Mutations in a minibinder against a Spirochaetota anti-sigma factor antagonist

The target is the anti-sigma factor antagonist from a Spirochaetota bacterium.

Target sequence: MKVEQRINYGYVIYDITGDITYDNFTEIEDAIKDTLPDNFINVVLNIERVPYINSSALGWLVKLMKEVNAKGYHFFLMNVNQEIMGLLKLTNTLQYFKIIPNEQVLVEKEKKKELDKILNEIEEEKQE

Starting binder sequence: PPPISEEDLEFLEELLENGDDFDEDELDRVFFIFMRYFDNYPEFFEENPELLSEFFNAYVNLDFDDPDAYEELEELIREFIRFAQ

The predicted pose of the binder on its target:
């Protein structure tokens, strides 16, 4: 199991590869907490390469979400597959998570933010 | 249903006896006892949908300053013990 950090689109993204288990989630949790940057508040856990989770792994995701949010960050899950989505619905835990369907959503959000910034600068120049 | 381990049952019973000292580490431990039980008994959802939902809600939203919240969580723990015995 592997955790890699990257910063794109104004989000801190953690790419998880492999199984999340009761025996390894503390190491994942510590790795994330030790690398959270102070200058970004949007934190994404990318689980594209996590094919399955059991109840213990779901419990860990809930715990991580609580801890990240308590530190003043906004926690998101990204690339939740149909199997995991079914588990979130079945357990009535979907309501606790902010979900980004895929990375393209973040790409489009960044493009819109840049366009809005340009349009606002134009509007301010007209008022001068 | 499979029994709760002897160690976990002892912890839960001691927690119920001392209920007003319930801290966040104890909540985490209760929660993961429940989650591990789920891993060994996947039909639990179909048999206990309200208990499951209430445990997740308590874990996410417990107000340690509200004494009624402690009473509700203690009753959830008792219900879990009764089911798993």
């Amino acid at each position: 199991m592997k955790v890699e950090q990257r910063i794109n689109y104004g989000y801190v993204i953690y790419d998880i590869t492999g199984d999340i288990t009761y025996d390894n989630f503390t190491e994942i949790e510590d790795a994330i907490k030790d690398t959270l940057p102070d200058n970004f508040i949007n934190v994404v856990l990318n689980i594209e390469r996590v094919p399955y989770i059991n109840s213990s792994a779901l419990g860990w995701l809930v715990k991580l979400m609580k801890e990240v949010n308590a530190k003043g960050y906004h926690f998101f899950l990204m690339n939740v597959n149909q199997e995991i989505m079914g588990l979130l619905k079945l357990t009535n835990t979907l309501q606790y998570f902010k979900i980004i369907p895929n990375e393209q959503v973040l790409v489009e959000k960044e493009k819109k933010k840049e366009l809005d910034k340009i349009l606002n600068e134009i509007e301010e120049e007209k008022q001068e | 249903p499979p029994p709760i381990s002897e160690e976990d049952l002892e912890f839960l019973e001691e927690l119920l006896e001392n209920g007003d000292d319930f801290d966040e580490d104890e909540l985490d431990r209760v929660f993961f006892i429940f989650m591990r039980y789920f891993d060994n008994y996947p039909e639990f959802f179909e048999e206990n949908p309200e208990l499951l939902s209430e445990f997740f809600n308590a874990y996410v939203n417990l107000d340690f300053d509200d004494p009624d919240a402690y009473e509700e969580l203690e009753e959830l723990i008792r219900e879990f013990i009764r089911f798993a015995q």

All structures and changes in binding described here are computed predictions, not laboratory measurements.

Trial 1. The binder mutation Met35Leu outperforms the starting design in silico. In the binder's second helix, Met35 lies against target Ser55 and Gly59. Leu35 lies against Ser55 and Ser56 and adds a backbone hydrogen bond to Ser55. The less flexible leucine may fit these small residues better while remaining hydrophobic. This variant becomes the parent sequence, on which further mutations are made.

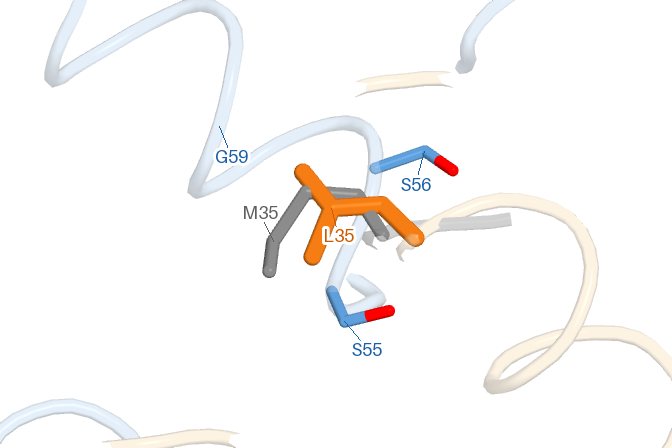
Met35Leu with target Ser55, Ser56 and Gly59, showing the old side chain in gray, the new one in orange and target residues in blue. Each close-up shows one of several predicted models, with close polar atoms joined by dashes; a bond that most other predictions lack is treated as absent in the text.

Trial 2. Asn57His and Leu62Phe together have a large positive predicted effect. Asn57, in the fourth helix, hydrogen-bonds to target Tyr96, which His57 only grazes. Loop position 62 makes no stable target contact with either side chain. Elsewhere, binder Asp28 gains a salt bridge to target Lys63. These changes do not readily explain so large a gain, and neither mutation can be credited alone. Both are carried forward.

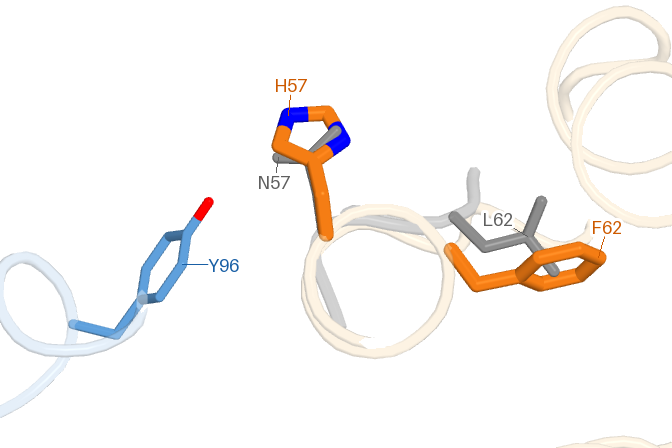
Asn57His and Leu62Phe with target Tyr96.

Trial 3. With Arg36Ser and Phe38Tyr, the predicted effect is neutral. Both lie in the second helix. Arg36 rests against target Tyr22, whereas Ser36 only brushes target Ser56, and the contact of Phe38 with target Ser55 becomes marginal with tyrosine. Neither original contact appears essential in this combination. The parent sequence is unchanged.

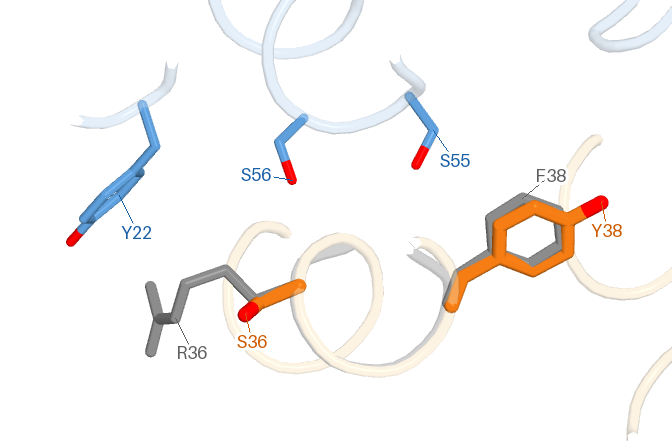
Arg36Ser and Phe38Tyr with target Tyr22, Ser55 and Ser56.

Trial 4. Pro1Ser underperforms the parent sequence in silico and is not kept. Neither residue makes a lasting target contact from the binder's N-terminal loop, so the contacts offer no explanation.

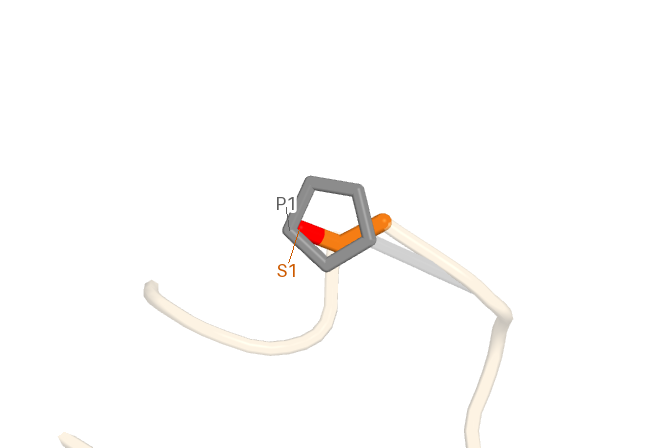
Pro1Ser, with no target residue near enough to be drawn.

Trial 5. For Arg36Leu with Leu52Asn, the predicted effect is strongly negative. Leu36 still reaches target Tyr22 and adds Ser56. In the fourth helix, Leu52 sits against target Thr91, but the polar Asn52 hardly reaches it. Binder Leu35 and Asp39 also lose hydrogen bonds to target Ser55. Weaker nonpolar packing at Thr91 is a possible cause, although the mutations are not separated. Both are discarded.

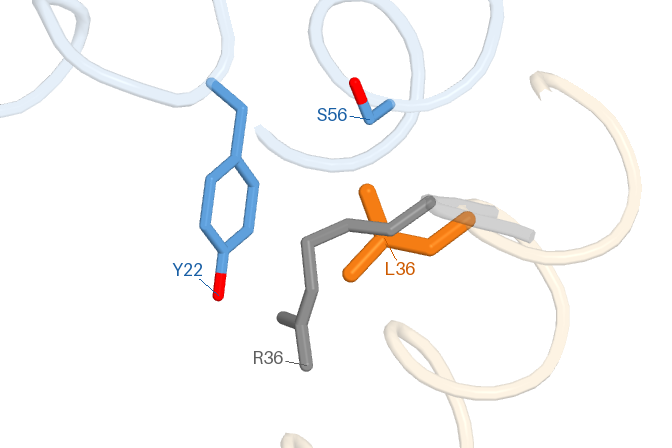
Arg36Leu with target Tyr22 and Ser56.

Trial 6. Phe45Lys performs on a par with the parent sequence in silico. In this background, position 45 of the third helix has no stable target contact with either residue, which may be why a charge is tolerated. The salt bridge from binder Asp28 to target Lys63 disappears without evident cost. Phe45 is retained.

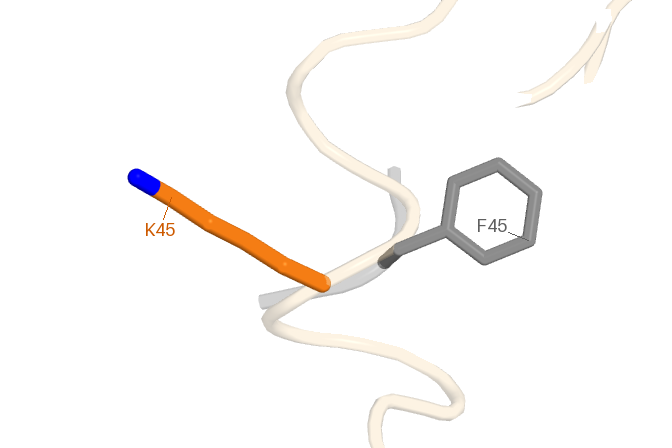
Phe45Lys, with no target residue near enough to be drawn.

Trial 7. The predicted effect of Leu35Phe is negligible. The ring keeps the contact with target Ser55, exchanges Ser56 for Gly59 and lacks the backbone hydrogen bond of Leu35. The site therefore seems to have room for a larger hydrophobic group without rewarding it. Leu35 stays in the parent sequence.

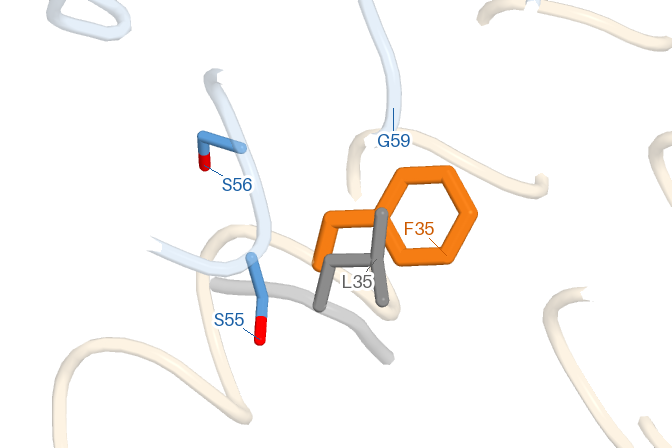
Leu35Phe with target Ser55, Ser56 and Gly59.

Trial 8. Asp39Pro combined with Phe56Trp underperforms by a wide margin in silico, and the variant cannot be placed reliably on the target. In the parent sequence, Asp39 of the second helix hydrogen-bonds to target Asn54, Ser55 and Ser56, including the backbone of both serines. Binder Phe56, in the fourth helix, nestles among target Leu58, Gly59, Val62, Thr91 and Thr93. Proline cannot reproduce the carboxylate's bonds and may distort the helix, while tryptophan may be too bulky. Either could be responsible, and neither is kept.

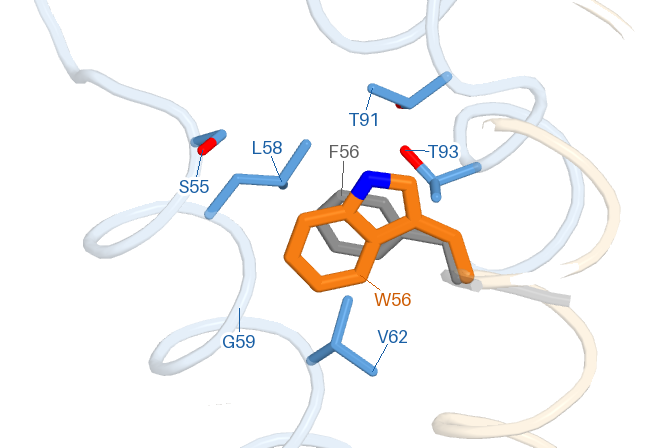
Phe56Trp, laid onto the earlier design's pose, with target Ser55, Leu58, Gly59, Val62, Thr91 and Thr93.

Trial 9. Phe31Leu has a large negative predicted effect. From the second helix, Phe31 covers target Gly59, which Leu31 scarcely reaches. Glycine leaves a helix surface open, and a broad ring probably covers it better than a shorter, branched side chain. Binder Asp28 and Asn61 also lose their polar bonds to target Lys63 and Tyr96, respectively. Phe31 is retained.

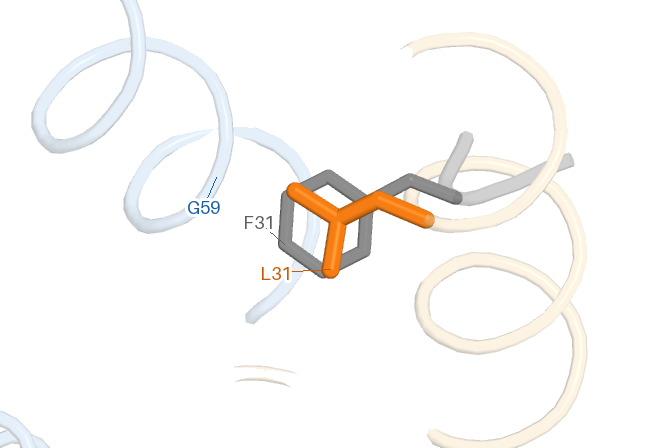
Phe31Leu with target Gly59.

Trial 10. In silico, Arg36Gly markedly underperforms the parent sequence and is dropped. The contact with target Tyr22 gives way to a faint one with Ser56. Serine did the same at no net cost in trial 3, so this alone is an unlikely cause. Glycine may instead loosen the second helix, consistent with the loss of more distant contacts, such as binder Phe56 with target Gly59.

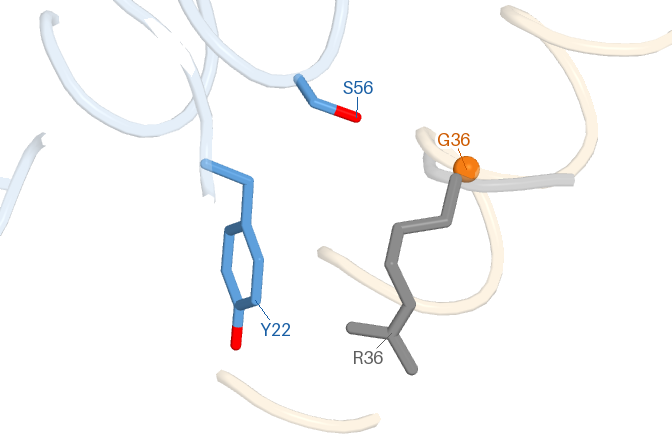
Arg36Gly with target Tyr22 and Ser56.

Trial 11. The predicted effect of Leu35Glu with Phe38Leu is strongly negative, and no dependable binding arrangement emerges. In the parent sequence, both residues rest on target Ser55, and Leu35 also meets Ser56. Burying a charge where methionine, leucine and phenylalanine are accommodated could be costly, but the loss of the ring at position 38 may also contribute. Neither mutation is carried forward.

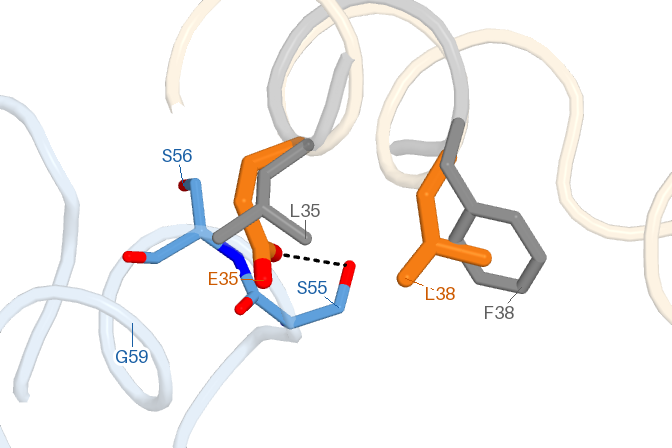
Leu35Glu and Phe38Leu with target Ser55, Ser56 and Gly59.

Trial 12. Asp28Gln together with Ser53His substantially underperforms in silico. Gln28, in the second helix, still touches target Lys63 but cannot form the salt bridge. In the fourth helix, His53 keeps the contact of Ser53 with target Thr91, adds Asn92 and hydrogen-bonds to the Leu90 backbone. Since the salt bridge was dispensable in trial 6, the bulk of histidine may matter, though its effect is not isolated. The pair is discarded.

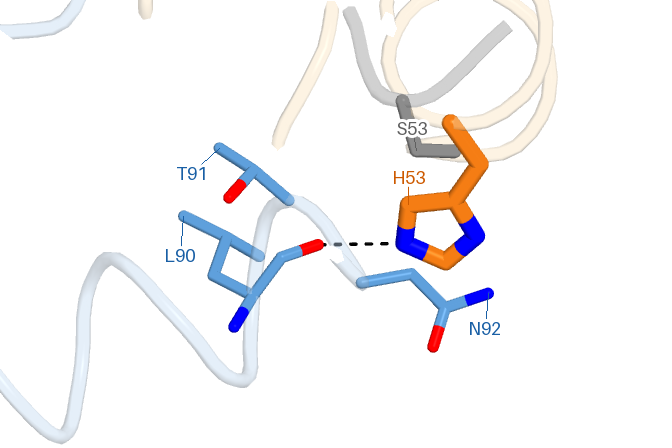
Ser53His with target Leu90, Thr91 and Asn92.

Trial 13. For Tyr59Glu, the predicted effect is large and negative. Tyr59, in the fourth helix, lies across target Val62, Lys63 and Lys66. Glu59 keeps the backbone hydrogen bond to Lys66 and adds a salt bridge to it, but gives up the packing. An exposed ion pair apparently cannot replace a ring against valine and the nonpolar stems of the lysines. Tyr59 is retained.

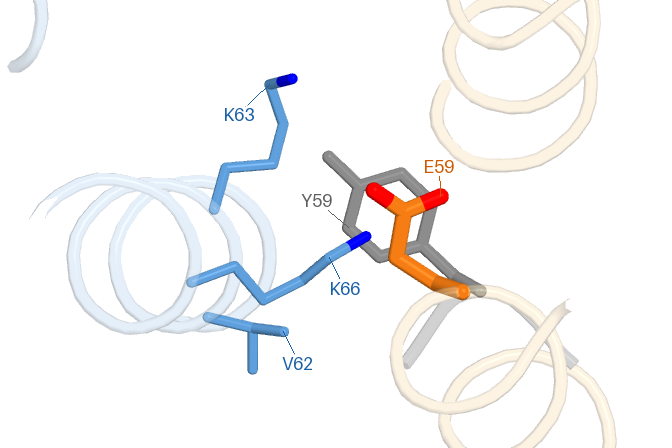
Tyr59Glu with target Val62, Lys63 and Lys66.

Trial 14. The double mutant Asn18Lys and Pro49Ser outperforms the parent sequence in silico. Position 18, in the first helix, has no stable target contact before or after. In the fourth helix, Ser49 touches target Leu90, where Pro49 had no lasting contact. Binder Phe32 gains target Phe25, Ser56 and Lys63, while the Asp28 salt bridge is lost. Removing proline may let the helices settle differently, but the gain belongs to the pair. Both enter the parent sequence.

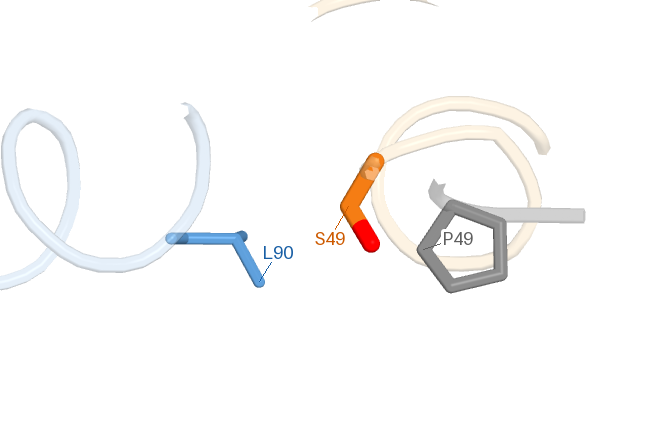
Pro49Ser with target Leu90.

Trial 15. Phe56Ile has a strongly negative predicted effect. Isoleucine keeps target Leu58, Val62 and Thr93 and picks up Tyr96, but loses Gly59 and Thr91. The smaller, branched side chain probably cannot span the pocket as the flat ring does. It is not kept.

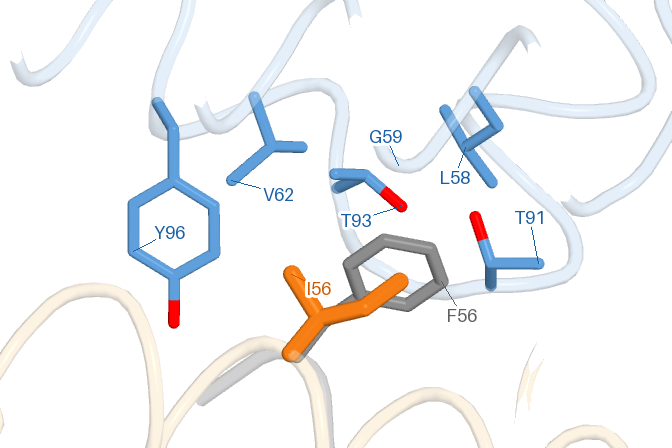
Phe56Ile with target Leu58, Gly59, Val62, Thr91, Thr93 and Tyr96.

Trial 16. With Glu46Phe and Ser53Lys, the binder underperforms in silico. Glu46, in the third helix, touches target Leu90, whereas Phe46 finds no stable partner. Ser53 now hydrogen-bonds to the backbone of target Thr91, and Lys53 replaces that bond with packing against Thr91 and Asn92. As in trial 12, a larger residue at 53 accompanies a decline, but again alongside a second mutation. Neither is retained.

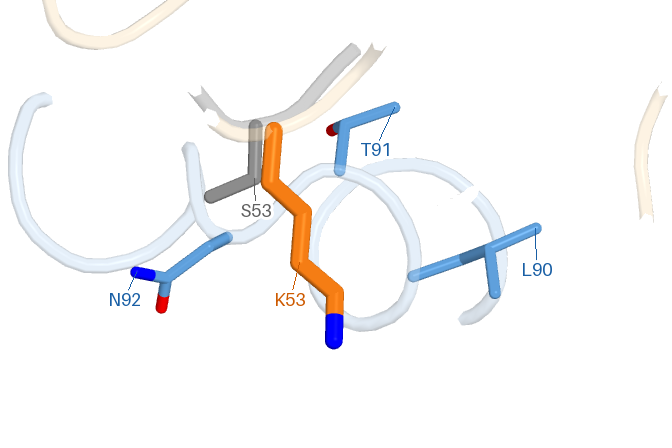
Ser53Lys with target Leu90, Thr91 and Asn92.

Trial 17. The predicted effect of Phe56Tyr is negative, though milder than that of isoleucine. Tyrosine preserves the ring's contacts and adds a hydrogen bond to the backbone of target Gly59. That bond may not repay the cost of burying a hydroxyl in a largely nonpolar pocket. Phe56 is retained.

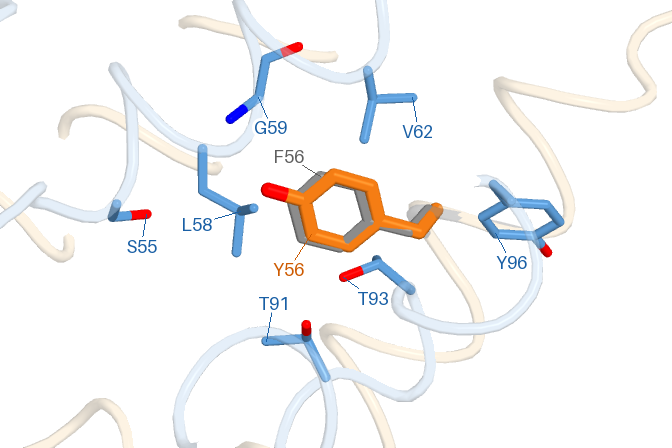
Phe56Tyr with target Ser55, Leu58, Gly59, Val62, Thr91, Thr93 and Tyr96.

The best design overall comes from trial 14 and carries Asn18Lys, Met35Leu, Pro49Ser, Asn57His and Leu62Phe. It far outperforms the starting design in silico, and its interface is predicted with confidence.

Final binder sequence: PPPISEEDLEFLEELLEKGDDFDEDELDRVFFIFLRYFDNYPEFFEENSELLSEFFHAYVNFDFDDPDAYEELEELIREFIRFAQ

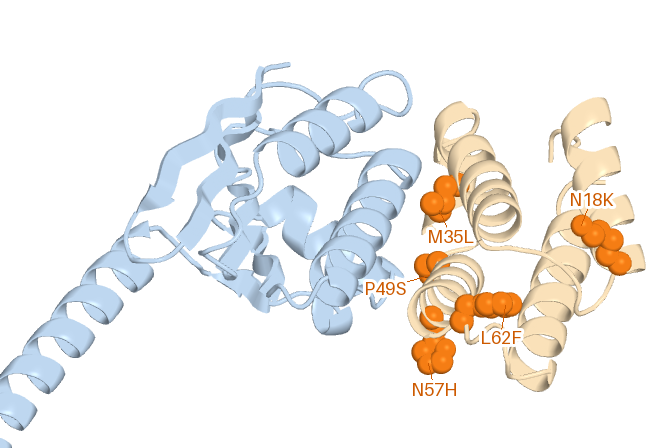
The final complex, with the target in pale blue, the binder in pale orange and side chains that differ from the start as orange spheres.

Against this target, the predictions favor aromatic coverage of the helix running from Ser55 to Lys66, supplied by the binder's second and fourth helices. The clearest preferences are binder Phe31 over target Gly59, binder Phe56 in the pocket between target Leu58, Val62, Thr91 and Thr93, and binder Tyr59 across target Val62, Lys63 and Lys66. Binder position 35 suits leucine or phenylalanine against target Ser55.

The modelled interface also rests on binder Phe32 against target Tyr22, Phe25 and Trp60, binder Asp39 hydrogen-bonded to target Asn54 through Ser56, and binder Ser53 bonded to the target Thr91 backbone, though none is tested alone. Binder Phe45 and Ser49 adjoin target Leu90, and binder Val60 meets target Tyr96.

The predictions disfavor replacing the rings at binder positions 31 and 56 with aliphatic side chains, adding a hydroxyl at 56 and placing glycine at 36. Paired mutations also suggest caution with a charge at 35, proline at 39, a polar residue at 52 and bulk at 53. Above all, they favor preserving close aromatic packing over trading it for an extra hydrogen bond or salt bridge.